Mutating a minibinder against a Nostocaceae Mov34/MPN/PAD-1 family protein

The binder covers a surface of helices and neighbouring loops, where aromatic, aliphatic and polar side chains lie together. This surface belongs to the target, a Mov34/MPN/PAD-1 family protein from Nostocaceae. Every verdict on binding comes from a predicted interface score, and the structures too are computed, not measured.

Target sequence: MYNPPNLIYISSSVLHQIDQAIPIDNIEYGGALLGPEEETIIDSFILDKHARTDHNTYTPSPELYAEIRDAEFKGIIHSHPQGSSRLSNTDEYSMEECLRQNRHMSYLIAIIITKYDSWSQLQGHELLLSEEKKISCYIFYFYGNGVRSKTISVQESI

Starting binder, 64 residues in three helices: MSDEERFEELLRRLARVVERLKERRERGESDNLRLWMQIMYIIQSAKNEEDRERLIEAYDRLMS

Each variant is made from the parent, the best design so far, and compared with it. Target residues are marked as such; all others are the binder's.

1. What do R25T and L33N do? R25 grazes target Q101, while L33 rests against target Y65 and F73 and hydrogen-bonds through its backbone to target N102. Prediction: Computed binding goes down sharply, and the binder cannot be reliably placed. Polar asparagine probably suits the aromatic patch poorly, though R25T may contribute.

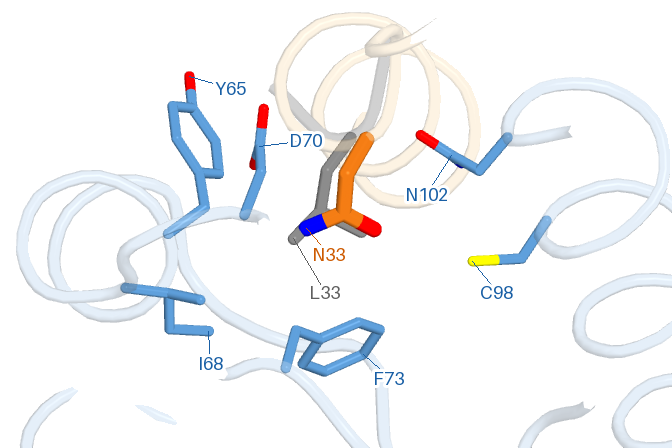
L33N near target Y65, F73 and N102, with the old side chain gray, the new one orange and target residues blue. Only one of the repeated predictions is pictured each time, with dashes for its possible hydrogen bonds; some don't hold up in repeat predictions, and the text doesn't count them.

2. Loop residue N32 hydrogen-bonds with target Q101 and N102, and I56 in helix 3 touches target Y93. How does a variant with N32Y and I56F fare? Prediction: Predicted affinity is far lower, with no dependable binding geometry. Either ring could crowd its site, and tyrosine may be unable to reproduce asparagine's bond to the target backbone.

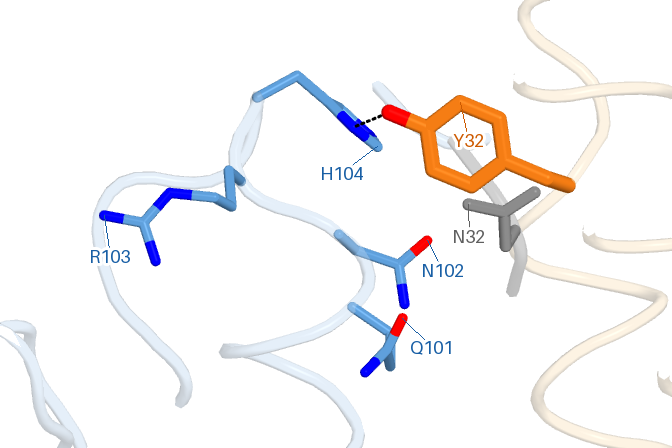
N32Y beside target Q101, N102, R103 and H104.

3. What follows from S30N and R34K, where S30 hydrogen-bonds with target R103 and H104 and R34 lies against target Y65? Prediction: Predicted binding is essentially unchanged, and the parent stays. These contacts persist, presumably because position 30 bonds through its backbone and lysine, like arginine, offers a long aliphatic stem.

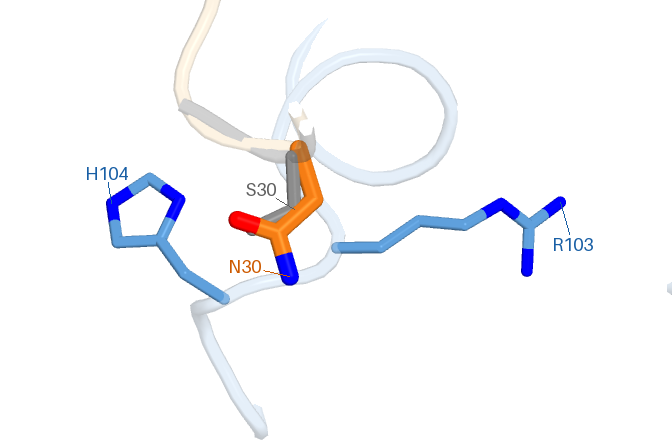
S30N with target R103 and H104.

4. R25 in helix 1 skims target Q101, and L33 in helix 2 meets target Y65, F73 and N102. What happens with R25P and L33H? Prediction: The variant is far inferior by the score, and its placement is uncertain. Proline may disrupt the helix, and histidine may be a poor substitute for nonpolar leucine.

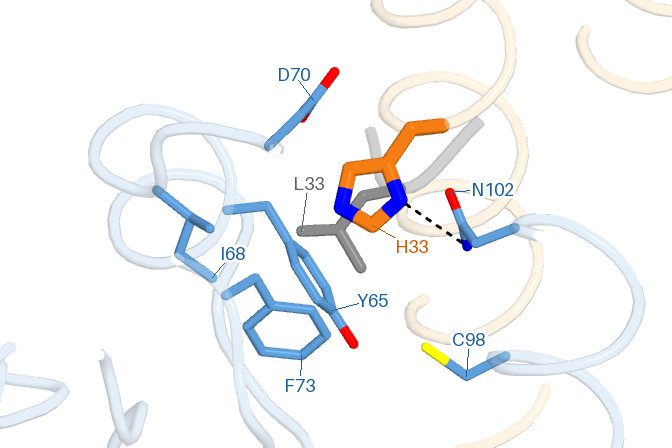
L33H near target Y65, F73 and N102.

5. How do S30G, Q38M and I56L affect binding? S30 lies along target R103 and H104, Q38 has no consistent partner, and I56 touches target Y93. Prediction: Computed binding goes down. L56 keeps its contact and M38 finds none, while G30 retains only a backbone bond to target H104. Glycine's flexibility may loosen the loop.

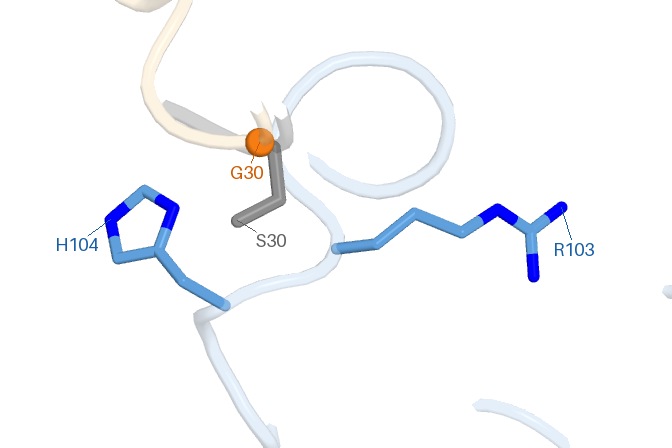
S30G beside target R103 and H104.

6. S30 meets target R103 and H104, and D31 sits against target D70 and H104. What comes of S30T and D31N? Prediction: Predicted binding is improved, making this the parent. T30 adds a backbone-to-backbone bond with target H104, N31 no longer touches target D70, and M40 gains contact with target E97. Removing a negative charge beside another plausibly relieves repulsion, though threonine may also steady the loop.

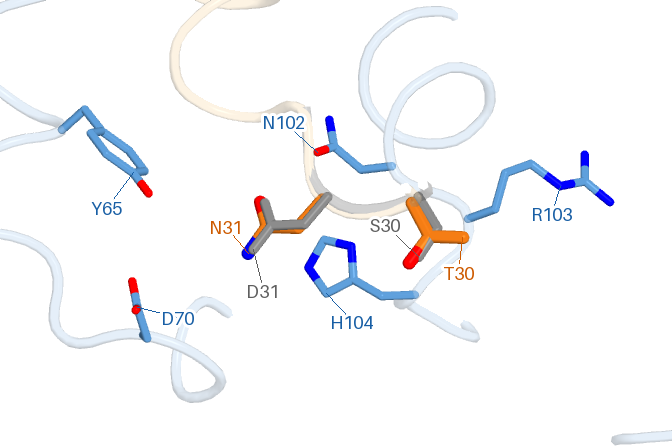
S30T and D31N with target D70, R103 and H104.

7. What is the effect of L21M, R34M and R52I? L21 touches target Q101, R34 touches target Y65, and binder R52 makes no lasting contact with the target. Prediction: Predicted affinity is much lower. No trustworthy arrangement emerges, so the contacts cannot show which mutation is responsible.

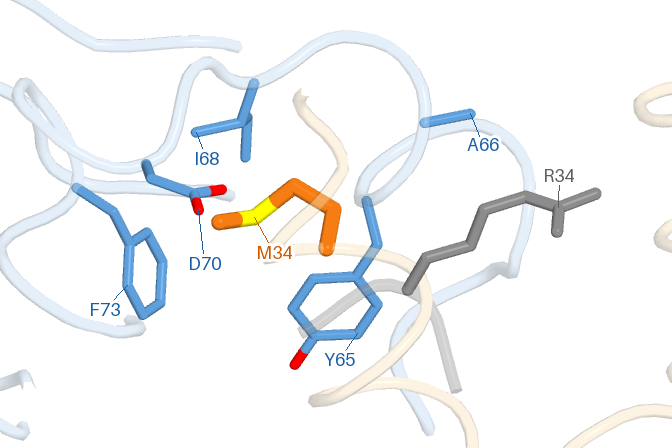
R34M near target Y65, I68 and D70.

8. R25 brushes target Q101, and R34 leans on target Y65. Do R25F and R34Q change anything? Prediction: Computed binding holds about level, and the parent is retained. F25 settles against target Q101, to which Y59 gains a hydrogen bond, and Q34 still meets target Y65. Lost contacts, of L33 with target N102 and Q38 with target P62, may offset the gains.

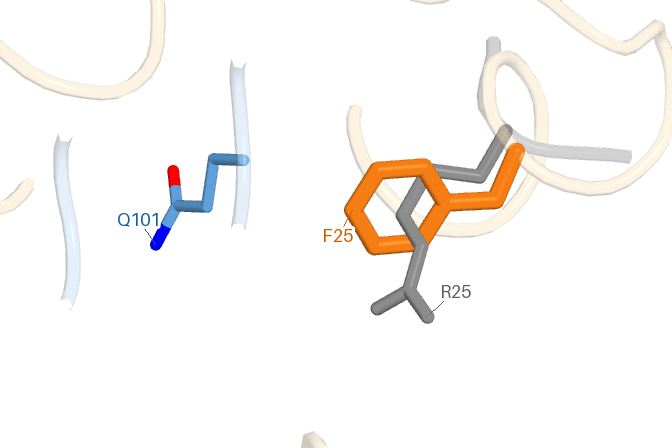
R25F beside target Q101.

9. How do L21V, L33A and R34L perform? L21 contacts target Q101, L33 contacts target Y65, F73 and N102, and R34 also meets target Y65. Prediction: Predicted binding is greatly reduced, leaving no credible docked structure. Alanine probably leaves the aromatic patch underfilled, although the other mutations also shorten interface side chains.

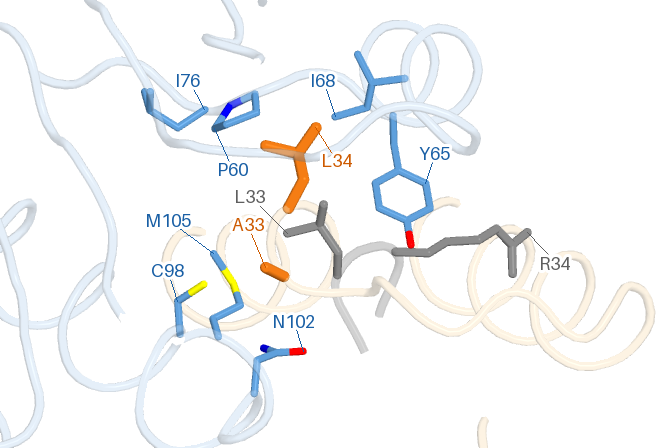
L33A and R34L with target Y65, I68, C98 and N102.

10. With R25 just reaching target Q101 and I56 against target Y93, what do R25Y and I56R bring? Prediction: Predicted affinity is higher, and this variant becomes the parent. Y25 grazes target R100 and Q101, and R56 stays against target Y93. N32 and W36 gain contacts with target Q101, including a backbone hydrogen bond for W36. Closer seating may explain the gain, which cannot be assigned to either mutation.

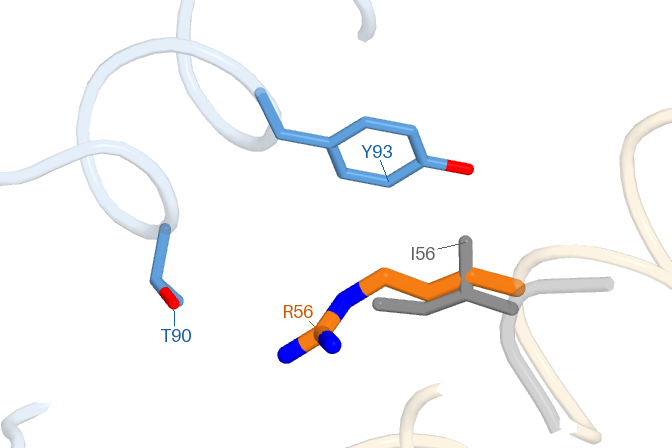
I56R near target T90 and Y93.

11. What results from Y25K, E53R and D60E? Y25 skims target R100 and Q101, E53 has no regular partner, and D60 hydrogen-bonds to target Y93. Prediction: Computed binding goes up, and all three mutations carry forward. K25 hydrogen-bonds to target Q101, while N32 and W36 lose their recently gained contacts there. E60 keeps the bond to target Y93. Long, flexible side chains may reach these polar partners more comfortably, but no mutation is tested alone.

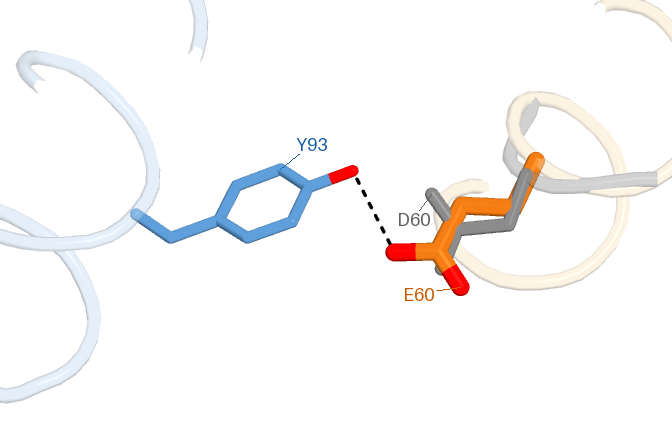
D60E beside target Y93.

12. N31 touches target H104, while Y59 lies against target E97 and hydrogen-bonds to it. Where do N31D and Y59R leave the design? Prediction: It is far inferior by the score, with no reliable placement. Aspartate may restore repulsion with target D70, and arginine, despite its complementary charge, may not replace tyrosine's fit against target E97.

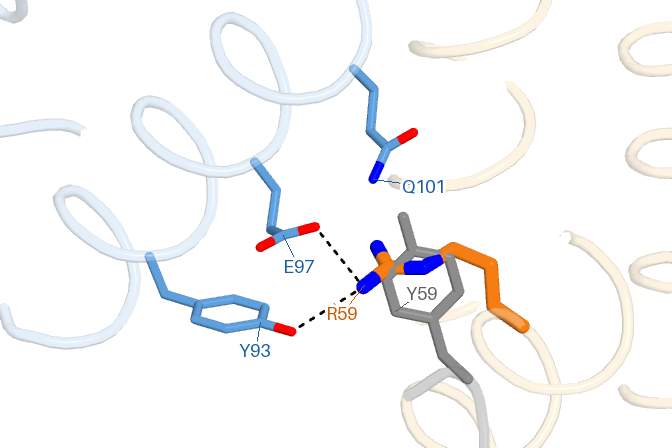
Y59R with target Y93, E97 and Q101.

13. What do M40V and E60S do, given that M40 contacts target S94 and E97 and E60 hydrogen-bonds to target Y93? Prediction: Predicted binding is strongly reduced. V40 only brushes target T59 and Y65, and S60 hardly reaches target Y93. L33 and R34 trade target Y65 for target D70, and W36 loses target P60. The shorter side chains seem unable to keep helix 2 seated as before.

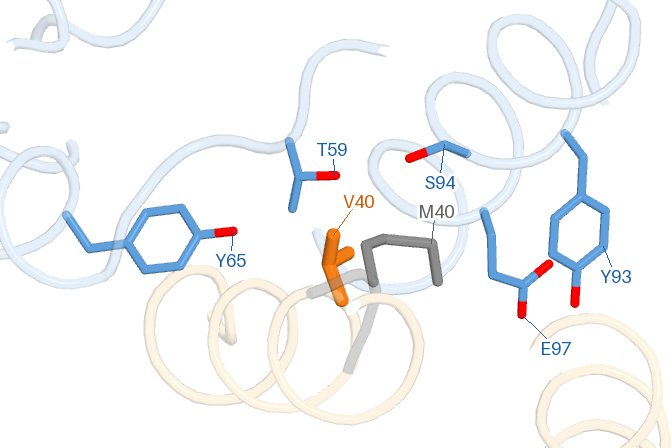
M40V near target T59, Y65, S94 and E97.

14. T30 bonds with target R103 and H104, R56 touches target Y93, and M63 grazes target Q101. How do T30Q, R56I and M63H compare? Prediction: Predicted affinity is lower. Q30 and I56 preserve the old contacts, and H63 adds a hydrogen bond to target Q101, so the contacts do not explain the decline.

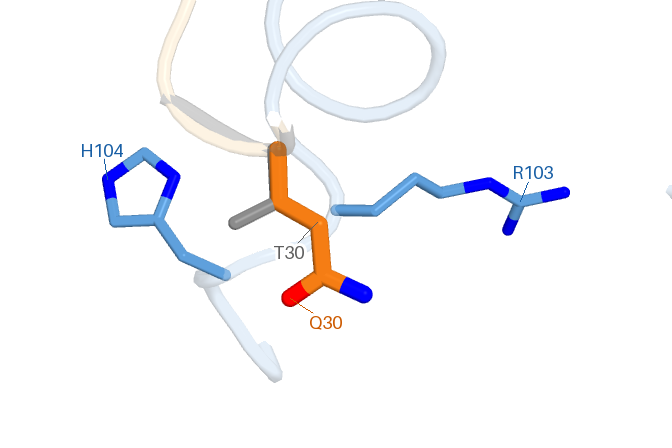
T30Q beside target R103 and H104.

15. What happens with L33F, R56Q and Y59L? L33 nestles among target Y65, I68, F73 and N102, R56 meets target Y93, and Y59 bonds to target E97. Prediction: Computed binding goes down steeply. The binder shifts, F33 exchanges target Y65 for target D70, and Q56 and L59 lose their partners. R34 leaves target Y65, and W36 loses target P60 and its bond to target S94. Added bulk at 33 and the missing tyrosine are both plausible causes.

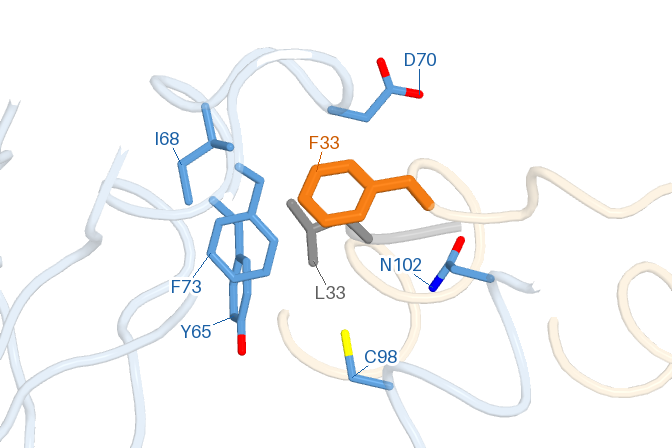
L33F with target Y65, I68, D70 and F73.

16. R34 rests on target Y65 and R56 on target Y93. What follows from R34K and R56Q? Prediction: Predicted affinity is about the same, so the parent stands. Both contacts survive, and Q44 gains a backbone hydrogen bond with target R52. These aromatic contacts apparently do not require arginine.

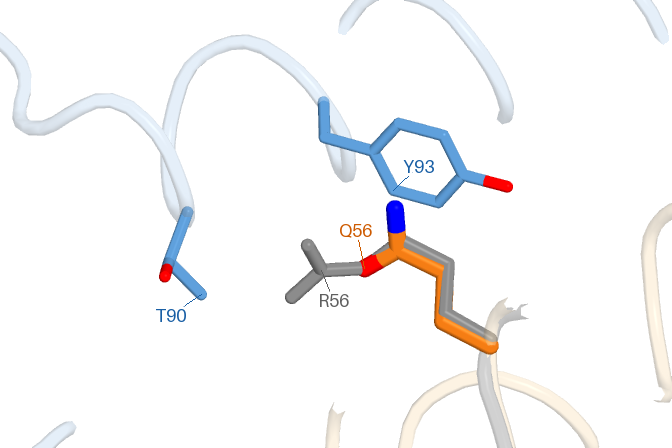
R56Q near target T90 and Y93.

17. How do L33F and Q38P fare, when L33 sits among target Y65, I68, F73 and N102 and Q38 lacks a stable partner? Prediction: The variant is far inferior by the score. F33 keeps the aromatic contacts and reaches target D70, while P38 remains unengaged. R34 swaps its packing against target Y65 for bonds to the target backbone and a salt bridge with target D70, and W36 loses target P60 and M95. Proline may distort helix 2, or phenylalanine may displace it.

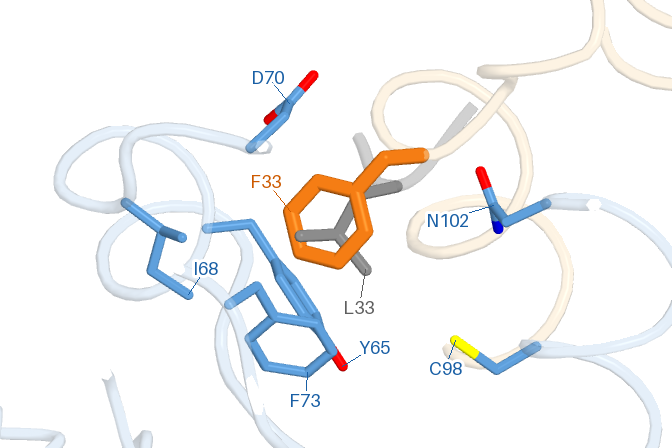
L33F among target Y65, I68, D70 and F73.

The best design is variant 11, far superior to the start by the score and with a confidently predicted interface. Its net mutations are R25K, S30T, D31N, E53R, I56R and D60E.

Final sequence: MSDEERFEELLRRLARVVERLKERKERGETNNLRLWMQIMYIIQSAKNEEDRRRLREAYERLMS

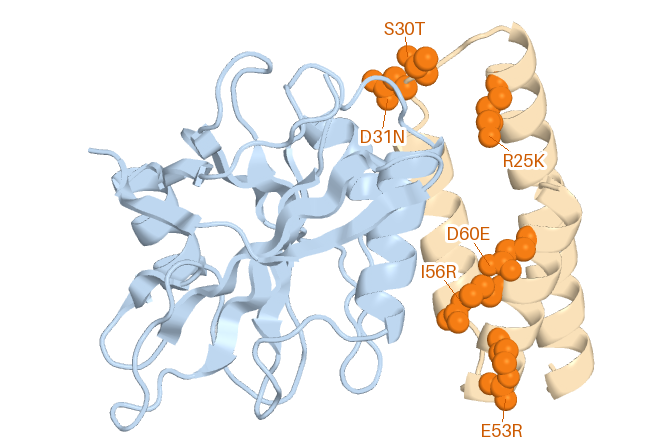
The whole final complex, with the target pale blue, the binder pale orange and side chains that differ from the start as orange spheres.

The predictions favor a largely nonpolar helix 2 face, with leucine at 33 against target Y65, I68 and F73, and a long methionine at 40 beside target S94 and E97. W36, M37, Y41 and Q44 extend this face but are never mutated. In the loop, they favor threonine at 30 for backbone pairing with target R103, neutral asparagine at 31 near target D70, and asparagine at 32 bonding to the target backbone. Around the edge, they favor L21 and K25 at target Q101, tyrosine at 59 for target E97, and R56 and E60 at target Y93. Lysine or glutamine appears tolerated at 34, as does glutamine at 56.

Because the mutations come in groups, the cautions are inferences. The predictions disfavor polar, tiny or bulky replacements at 33, glycine at 30, negative charge at 31, a ring at 32, shortening 40 and 60 together, replacing Y59, and proline within helices. They favor keeping the helix 2 packing on target P60 and Y65 over trading it for a salt bridge to target D70.